Notes on a minibinder against a bacterial acylphosphatase

The most distinctive residue of this site is a glutamate on a target strand whose edge is open to a partner. It puts a negative charge in the middle of a surface that is otherwise mixed: some greasy side chains, some polar ones, and arginines at the margins. The target is an acylphosphatase from Betaproteobacteria, a small enzyme that cleaves acyl phosphates, and the sequence shown may be one domain of it.

Target: MSEAVRVLITGRVQGVGFRDAALRQACRLGVVGWVRNLVSGQVEAHIQGDNPLVMQMVDWCRQGPPGARVDELVTRPVEIESLSGFSRLPTA

The glutamate is Glu72. Its strand runs through Asp71, Leu73, Val74 and Thr75, and a nearby helix adds Met55, Val58, Asp59 and Arg62. All that follows is computed: the structures are models, and each outcome is a predicted change in binding that nobody has measured.

The binder is a minibinder of 68 residues.

Starting design: MSEEERELRRLVEEYSRRFRRRGWRVAARFGSYISVYISSGNRRILLYLNYSPERFDRVMERLLEELR

Backbone model:
């Protein structure tokens, strides 16, 4: 089953290579979506794909790359979007 | 068990009742982090949090405001 989730990540998550690591992990897992920094200091991601792969990607985001400290991670179910890869978006 | 974990377990029980009134089930696992699973049918919200009653309370209240 395919699903999409929006993920909001709070902690020391910017300036630690989080977005680039997320891009690499998403490509390894075969999920699509995007990741971006927010002016709040959080990282936001859209993760879409087969349900178990989406879950694996979310579990990876809880850990993050070395140097990250994730204090809070919240997902929301969202509608599937027409997407063909995983990309970094501009800071919002 | 620590005072923070005891408070968190109490809060999980309190919020589980409040979420259930909205049609959402809440389950939590206490490990290195608190993992909270909130579900309704096929919809699922996942939370991963450090052990902090204040953060837990804030996050859960925000979610209740967003869920109808």
């Amino acid at each position: 089953m395919s699903e999409a989730v929006r993920v909001l990540i709070t902690g020391r998550v910017q300036g630690v290579g989080f977005r680039d690591a997320a891009l690499r992990q998403a490509c390894r897992l075969g999920v699509v979506g995007w990741v971006r920094n927010l002016v709040s200091g959080q990282v936001e991601a859209h993760i879409q794909g087969d349900n178990p792969l989406v879950m694996q990607m979310v579990d990876w985001c809880r850990q993050g790359p070395p140097g990250a400290r994730v204090d809070e991670l919240v997902t929301r179910p969202v509608e599937i979007e027409s997407l063909s890869g995983f990309s970094r978006l501009p800071t919002a | 068990m620590s005072e923070e974990e005891r408070e968190l377990r109490r809060l999980v029980e309190e919020y589980s009742r409040r979420f259930r009134r909205r049609g959402w089930r809440v389950a939590a696992r206490f490990g290195s982090y608190i993992s909270v699973y909130i579900s309704s049918g096929n919809r699922r919200i996942l939370l991963y949090l450090n052990y902090s009653p204040e953060r837990f309370d804030r996050v859960m209240e925000r979610l209740l405001e967003e869920l109808r």

Its third strand lies beside the target strand, with backbone hydrogen bonds from binder Leu46, Tyr48 and Asn50 to target Thr75, Leu73 and Asp71. Its second helix brings Arg55, Arg58 and Arg62 to Glu72, and Glu66 to target Arg76. This design is the first incumbent. Each mutant below is made from the incumbent of the moment and compared with it.

The first mutant carries Y15F, in the binder's first helix. Tyr15 has no steady contact with the target, and the change removes only its hydroxyl. It is predicted to be harmful, and the incumbent stays. Phe15 makes no steady target contact either, so the interface does not explain the loss; an effect within the binder is possible.

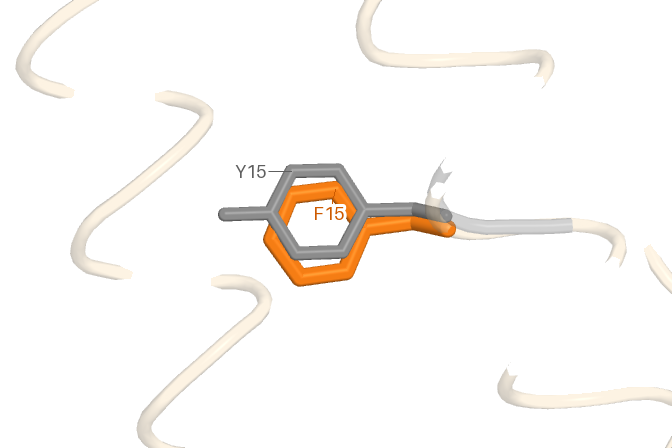
Y15F in close-up, with the old side chain gray, the new one orange and target residues in blue, though none is close enough to be drawn. Here and below, any dashes link polar atoms that lie close in one sampled model; the text counts only contacts that most of the models share.

Next comes E66H, in the second helix, where Glu66 forms a salt bridge with target Arg76. The mutant scores far below the incumbent, which is kept. The model no longer settles on a definite placement, so no new contacts can be read. A likely reason is charge: histidine lacks the negative charge that suits an arginine.

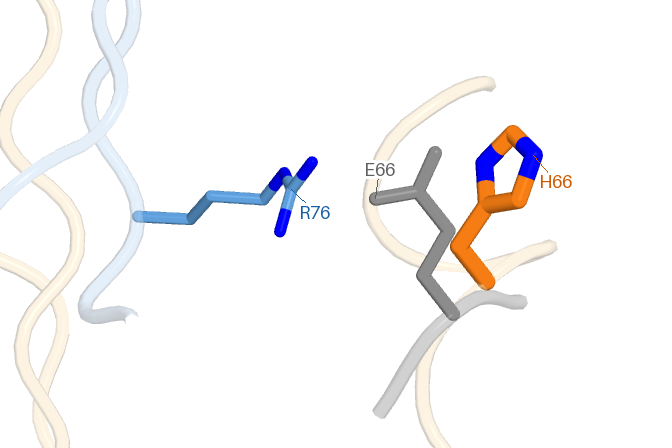
E66H beside target Arg76.

R55K keeps a positive charge in the second helix. Arg55 packs against target Asp71 and forms a salt bridge with Glu72. The change is predicted to destabilize the complex strongly, and the incumbent stands. The binder's position becomes uncertain here too. Charge alone is apparently not enough; arginine's larger, flatter head group probably serves these two acids better than lysine's amine.

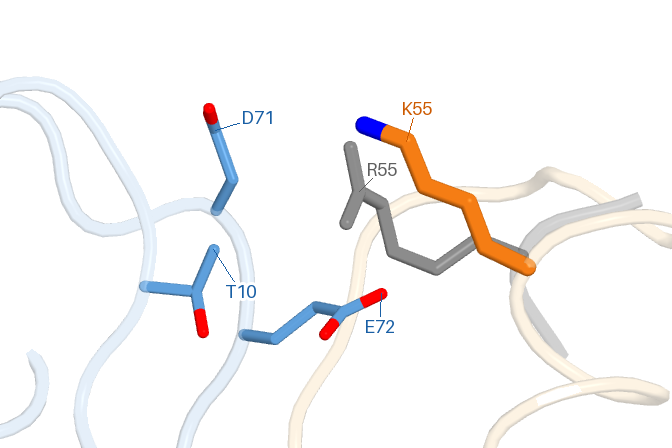
R55K with target Thr10, Asp71 and Glu72.

In L63Y, a leucine in the same helix becomes a much larger aromatic residue. Leu63 lies at the fringe of the contact, only lightly touching target Val74 and Arg76. The modelled interface deteriorates badly, so the change is dropped, and the pose is too unsure to show what Tyr63 does. The added bulk may not fit in this space.

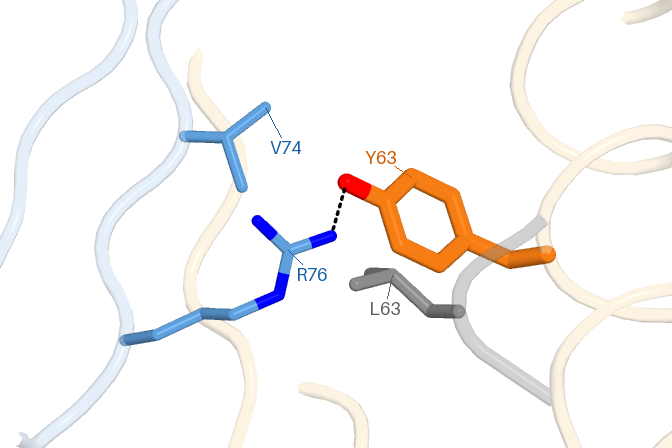
L63Y with target Val74 and Arg76.

R44L is on the third strand, where Arg44 forms a salt bridge with target Glu3. The change swaps charge for grease. It is predicted to be roughly harmless, with no clear difference from the incumbent, which remains in place. Leu44 makes only light contact with Thr75 and Pro77, while binder Arg62 now sits near target Arg76, like charge beside like. The bridge to Glu3 seems to contribute little, perhaps because it lies at the edge.

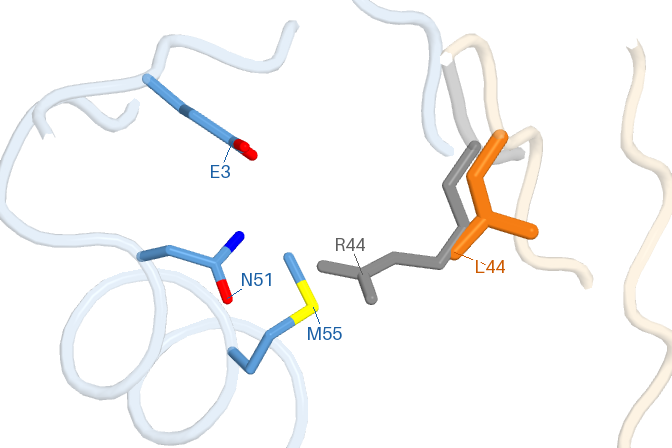
R44L with target Glu3, Asn51 and Met55.

L46Y is two residues along the strand. Leu46 packs against target Met55 and Thr75, and its backbone is hydrogen bonded to Thr75. The mutant scores far below the incumbent and is set aside. Yet Tyr46 keeps all of those contacts and adds Val58, and binder Asn42 and Ile45 gain neighbours in Met1 and Pro77. Arg55 shifts its packing from Asp71 to Glu72. More contact does not mean better predicted binding; the ring may simply be too large for this place.

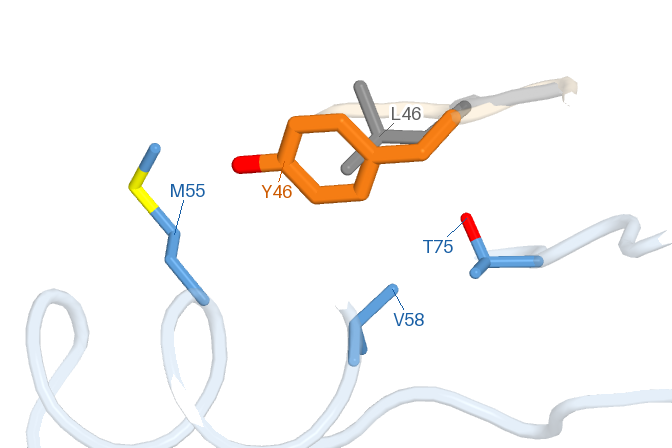
L46Y with target Met55, Val58 and Thr75.

R55Y returns to the arginine that meets Asp71 and Glu72, this time replacing it with a neutral aromatic residue. The prediction is strongly harmful, and the incumbent is unchanged. Again no trustworthy placement emerges. Tyrosine has no positive charge to offer two acids, which fits the loss; lysine, which has the charge but not arginine's shape, fares badly as well.

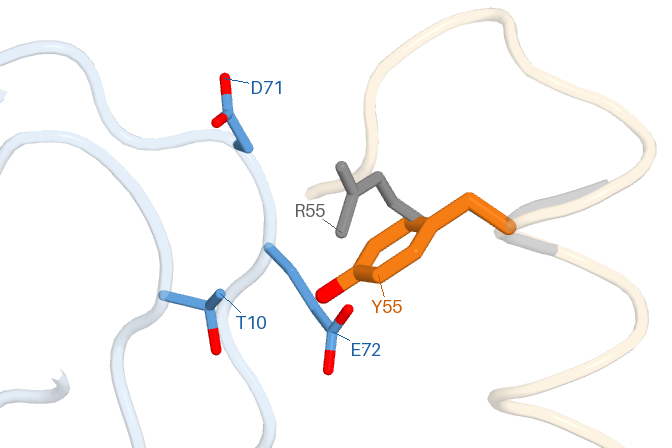
R55Y, laid onto the earlier design's pose, with target Thr10, Asp71 and Glu72.

N50V is in the loop after the third strand. Asn50 pairs with target Asp71 through its backbone and makes a further hydrogen bond to it. The change gives up the polar side chain for a small greasy one. It is predicted to be helpful, and the mutant becomes the new incumbent. Val50 keeps the backbone pairing and packs against Asp71, while Arg55 loses its packing there and Arg62 comes near Arg76. The side chain's polarity seems dispensable as long as the backbone pairing holds.

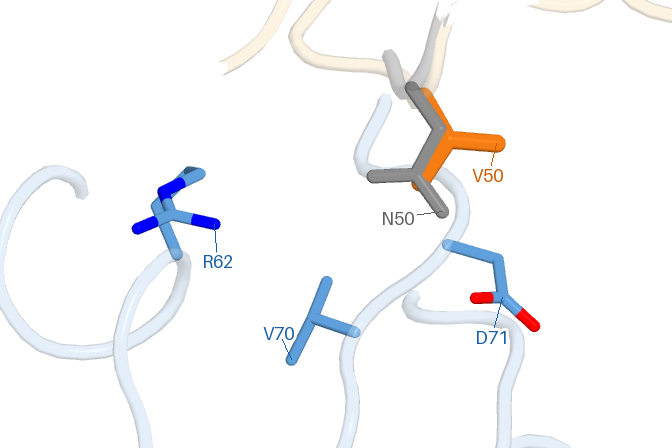
N50V with target Arg62, Val70 and Asp71.

Y33W is in a binder loop, where Tyr33 packs against target Arg62. Tryptophan is larger and still aromatic. The mutant scores below the incumbent, so Tyr33 stays. Trp33 holds on to Arg62 and reaches Val70, but Tyr48 of the binder loses its hydrogen bond to target Asp59. The extra bulk may disturb that neighbour, at a cost the new packing does not repay.

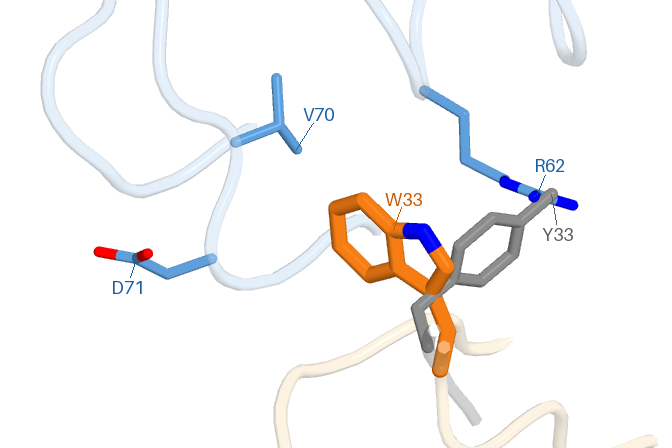
Y33W with target Arg62, Val70 and Asp71.

V59P puts a proline in the second helix, where Val59 packs against Glu72. This is predicted to destabilize the complex severely, and the incumbent holds. The modelled pose is lost. Proline fits poorly inside a helix because it has no backbone hydrogen to donate, so the helix that carries so many contacts is probably disturbed.

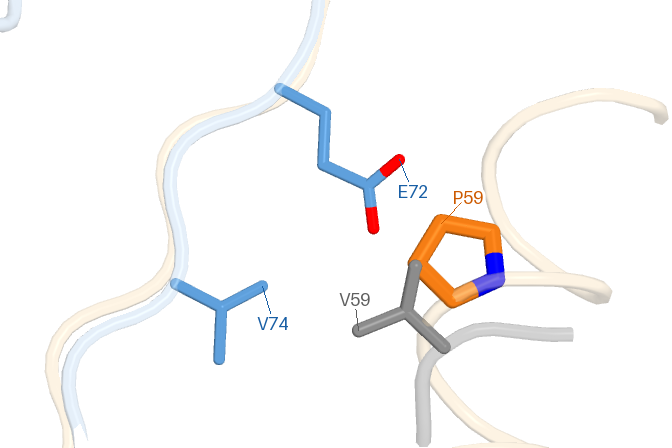
V59P with target Glu72 and Val74.

L47I exchanges two greasy residues of the same size but different branching, on the third strand. Leu47 lightly touches target Glu72, Leu73 and Val74. The modelled interface improves, and this mutant takes over as the incumbent. Ile47 now packs properly against Val74. Residues branched next to the backbone generally favor strands, which may help as well.

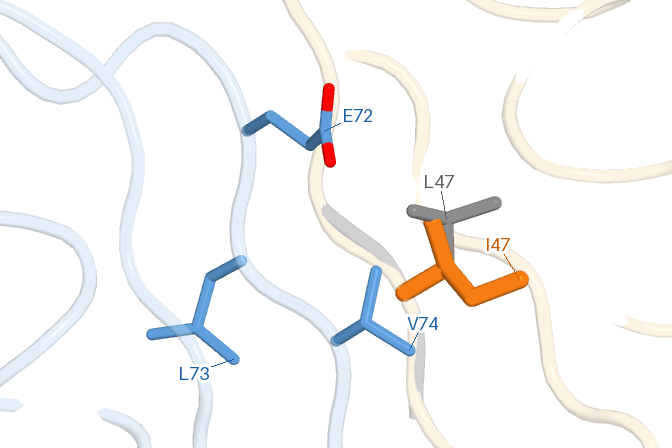
L47I with target Glu72, Leu73 and Val74.

Y48Q is at a busy strand position. Tyr48 hydrogen bonds to Asp59, packs against Arg62 and Leu73, and pairs with Leu73 through its backbone. Glutamine is polar but has no ring. The mutant falls far below the incumbent and is not carried forward. Gln48 keeps the backbone pairing and the contact with Arg62, but loses Asp59 and the packing on Leu73; nearby, Leu46 loses Met55. A polar group without the aromatic surface appears to be a poor substitute.

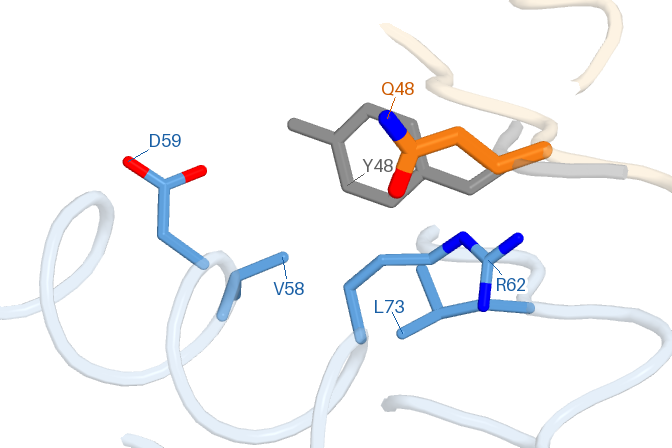
Y48Q with target Val58, Asp59, Arg62 and Leu73.

V59L is a gentler change at the helix position next to Glu72, adding a little greasy bulk. It is predicted to be harmful, though less so than proline, and Val59 remains. Leu59 still packs against Glu72 and adds Val74, and Arg55 gains a salt bridge with Asp71. These contacts look favorable, so they do not explain the result.

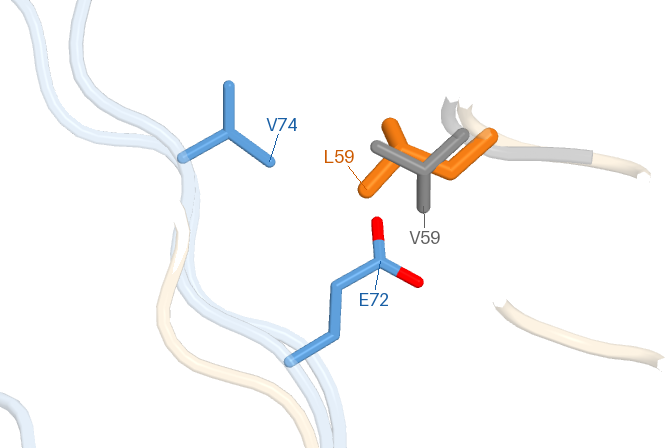
V59L with target Glu72 and Val74.

I45E places a negative charge on the third strand, where Ile45 lightly touches target Val74, Thr75 and Pro77. The prediction is a large loss, and the incumbent survives. No definite pose remains to inspect. A charged side chain beside valine and proline would give up water for little in return, which is a plausible reason.

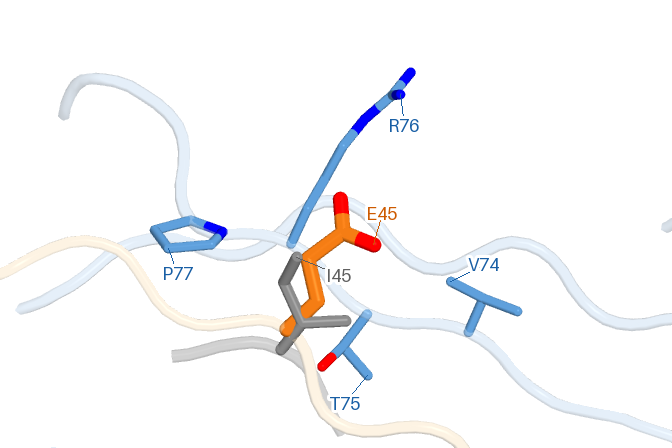
I45E with target Val74, Thr75, Arg76 and Pro77.

Y48E brings an acid to the position where Tyr48 meets Asp59, Arg62 and Leu73. The mutant scores far below the incumbent, and the tyrosine is retained. The placement is again unclear. Arg62 might welcome a negative charge, but Asp59 would repel it, and the aromatic surface is gone.

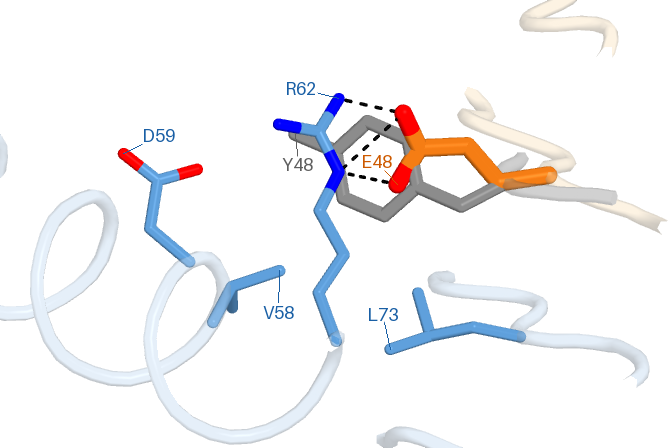
Y48E with target Val58, Asp59, Arg62 and Leu73.

Y48I tries the opposite character at this position: greasy, with no polar group. It too is predicted to be strongly harmful, and the incumbent does not change. Ile48 keeps the packing on Arg62 and Leu73 and the backbone pairing, but not the hydrogen bond to Asp59. Arg44 also loses Glu3, and Leu46 loses its packing on Met55 and Thr75. Packing without the hydroxyl seems insufficient.

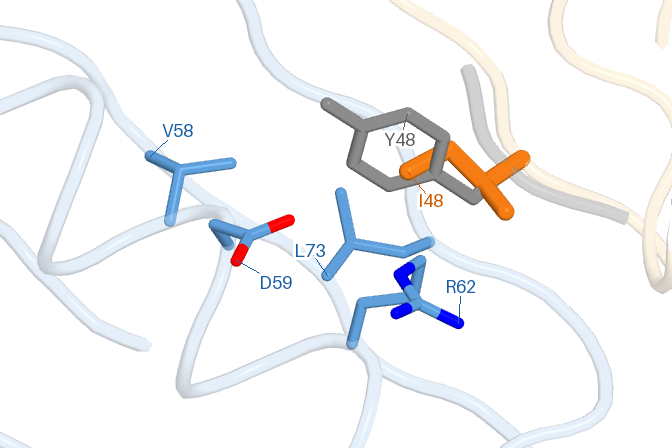
Y48I with target Val58, Asp59, Arg62 and Leu73.

R58N shortens a second-helix arginine and removes its charge. In the incumbent, Arg58 makes only a light contact with Glu72. The change is predicted to be about neutral, and the incumbent is kept. Asn58 has no steady contact with the target. Arg55 and Arg62 also serve Glu72, so this arginine may be largely redundant.

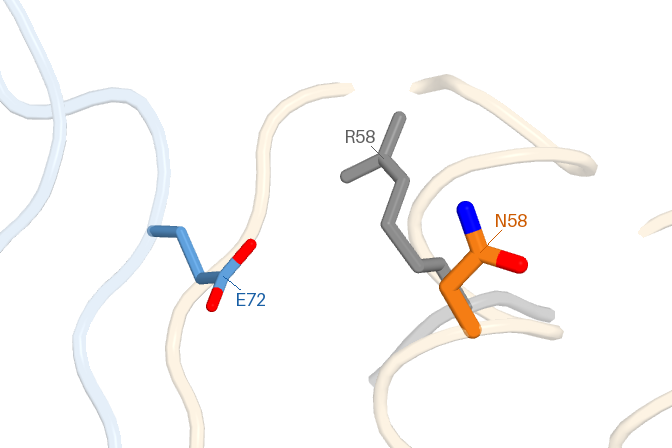
R58N with target Glu72.

L46V trims the strand residue that packs against Met55 and Thr75. The mutant scores above the incumbent and replaces it. Val46 still packs against Met55 and keeps its backbone hydrogen bonds to Thr75, though the side-chain packing on Thr75 goes. A smaller, branched residue seems to suit this strand position.

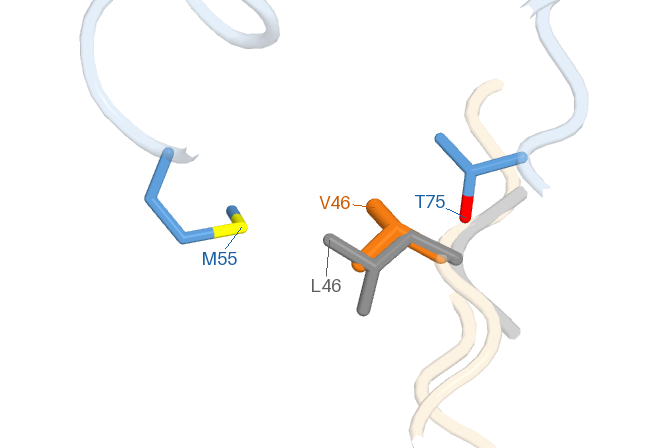
L46V with target Met55 and Thr75.

Y48Q now appears again, on the design that carries Val46. Tyr48 has the same contacts as before: Asp59, Arg62 and Leu73. The change is once more predicted to be very harmful, and the incumbent stands. Gln48 loses Asp59 and Leu73, and Val46 loses Met55 and one backbone hydrogen bond to Thr75. Arg55 trades its packing on Glu72 for a salt bridge with Asp71, and Ile45 packs against Arg76. The need for tyrosine does not depend on which residue sits at 46.

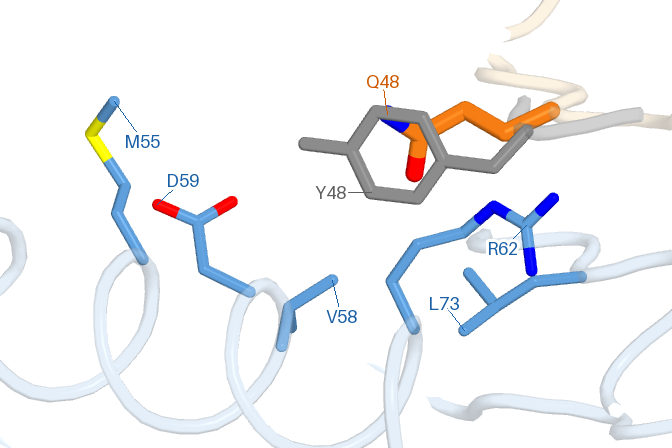
Y48Q with target Met55, Val58, Asp59, Arg62 and Leu73.

The best design is therefore the last incumbent, which carries N50V/L47I/L46V and is predicted to score far above the start.

Final design: MSEEERELRRLVEEYSRRFRRRGWRVAARFGSYISVYISSGNRRIVIYLVYSPERFDRVMERLLEELR

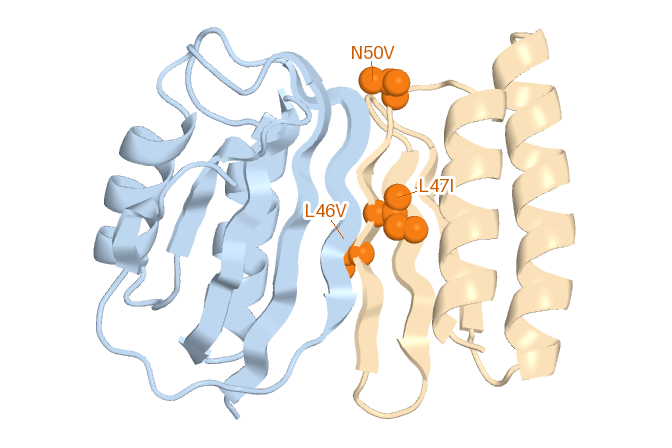
The whole final complex, target pale blue and binder pale orange, with the side chains that differ from the start as orange spheres.

What does this target want from a binder? The predictions favor a strand laid along Asp71 to Thr75, keeping its backbone pairing, with modest greasy side chains on it. Valine at 46 and isoleucine at 47 do better than leucine, tyrosine at 46 does much worse, and an acid at 45 is to be avoided. Position 50 accepts valine in place of asparagine. Position 48 is the most demanding: glutamine, glutamate and isoleucine all fail there by a wide margin, so it seems to need tyrosine's ring and hydroxyl together, facing Leu73, Arg62 and Asp59.

On the helix, the predictions favor arginine at 55 for Asp71 and Glu72, with neither lysine nor tyrosine as a stand-in, and glutamate rather than histidine at 66 for Arg76. Valine is the best of the residues tried at 59, and proline there is to be avoided, as is tyrosine at 63. In the loop, tyrosine at 33 is favored over tryptophan. The charges at 44 and 58 look less important, since losing either changes little. The broader lesson is to match charge and size to the spot, and not to assume that a added contact is a gain.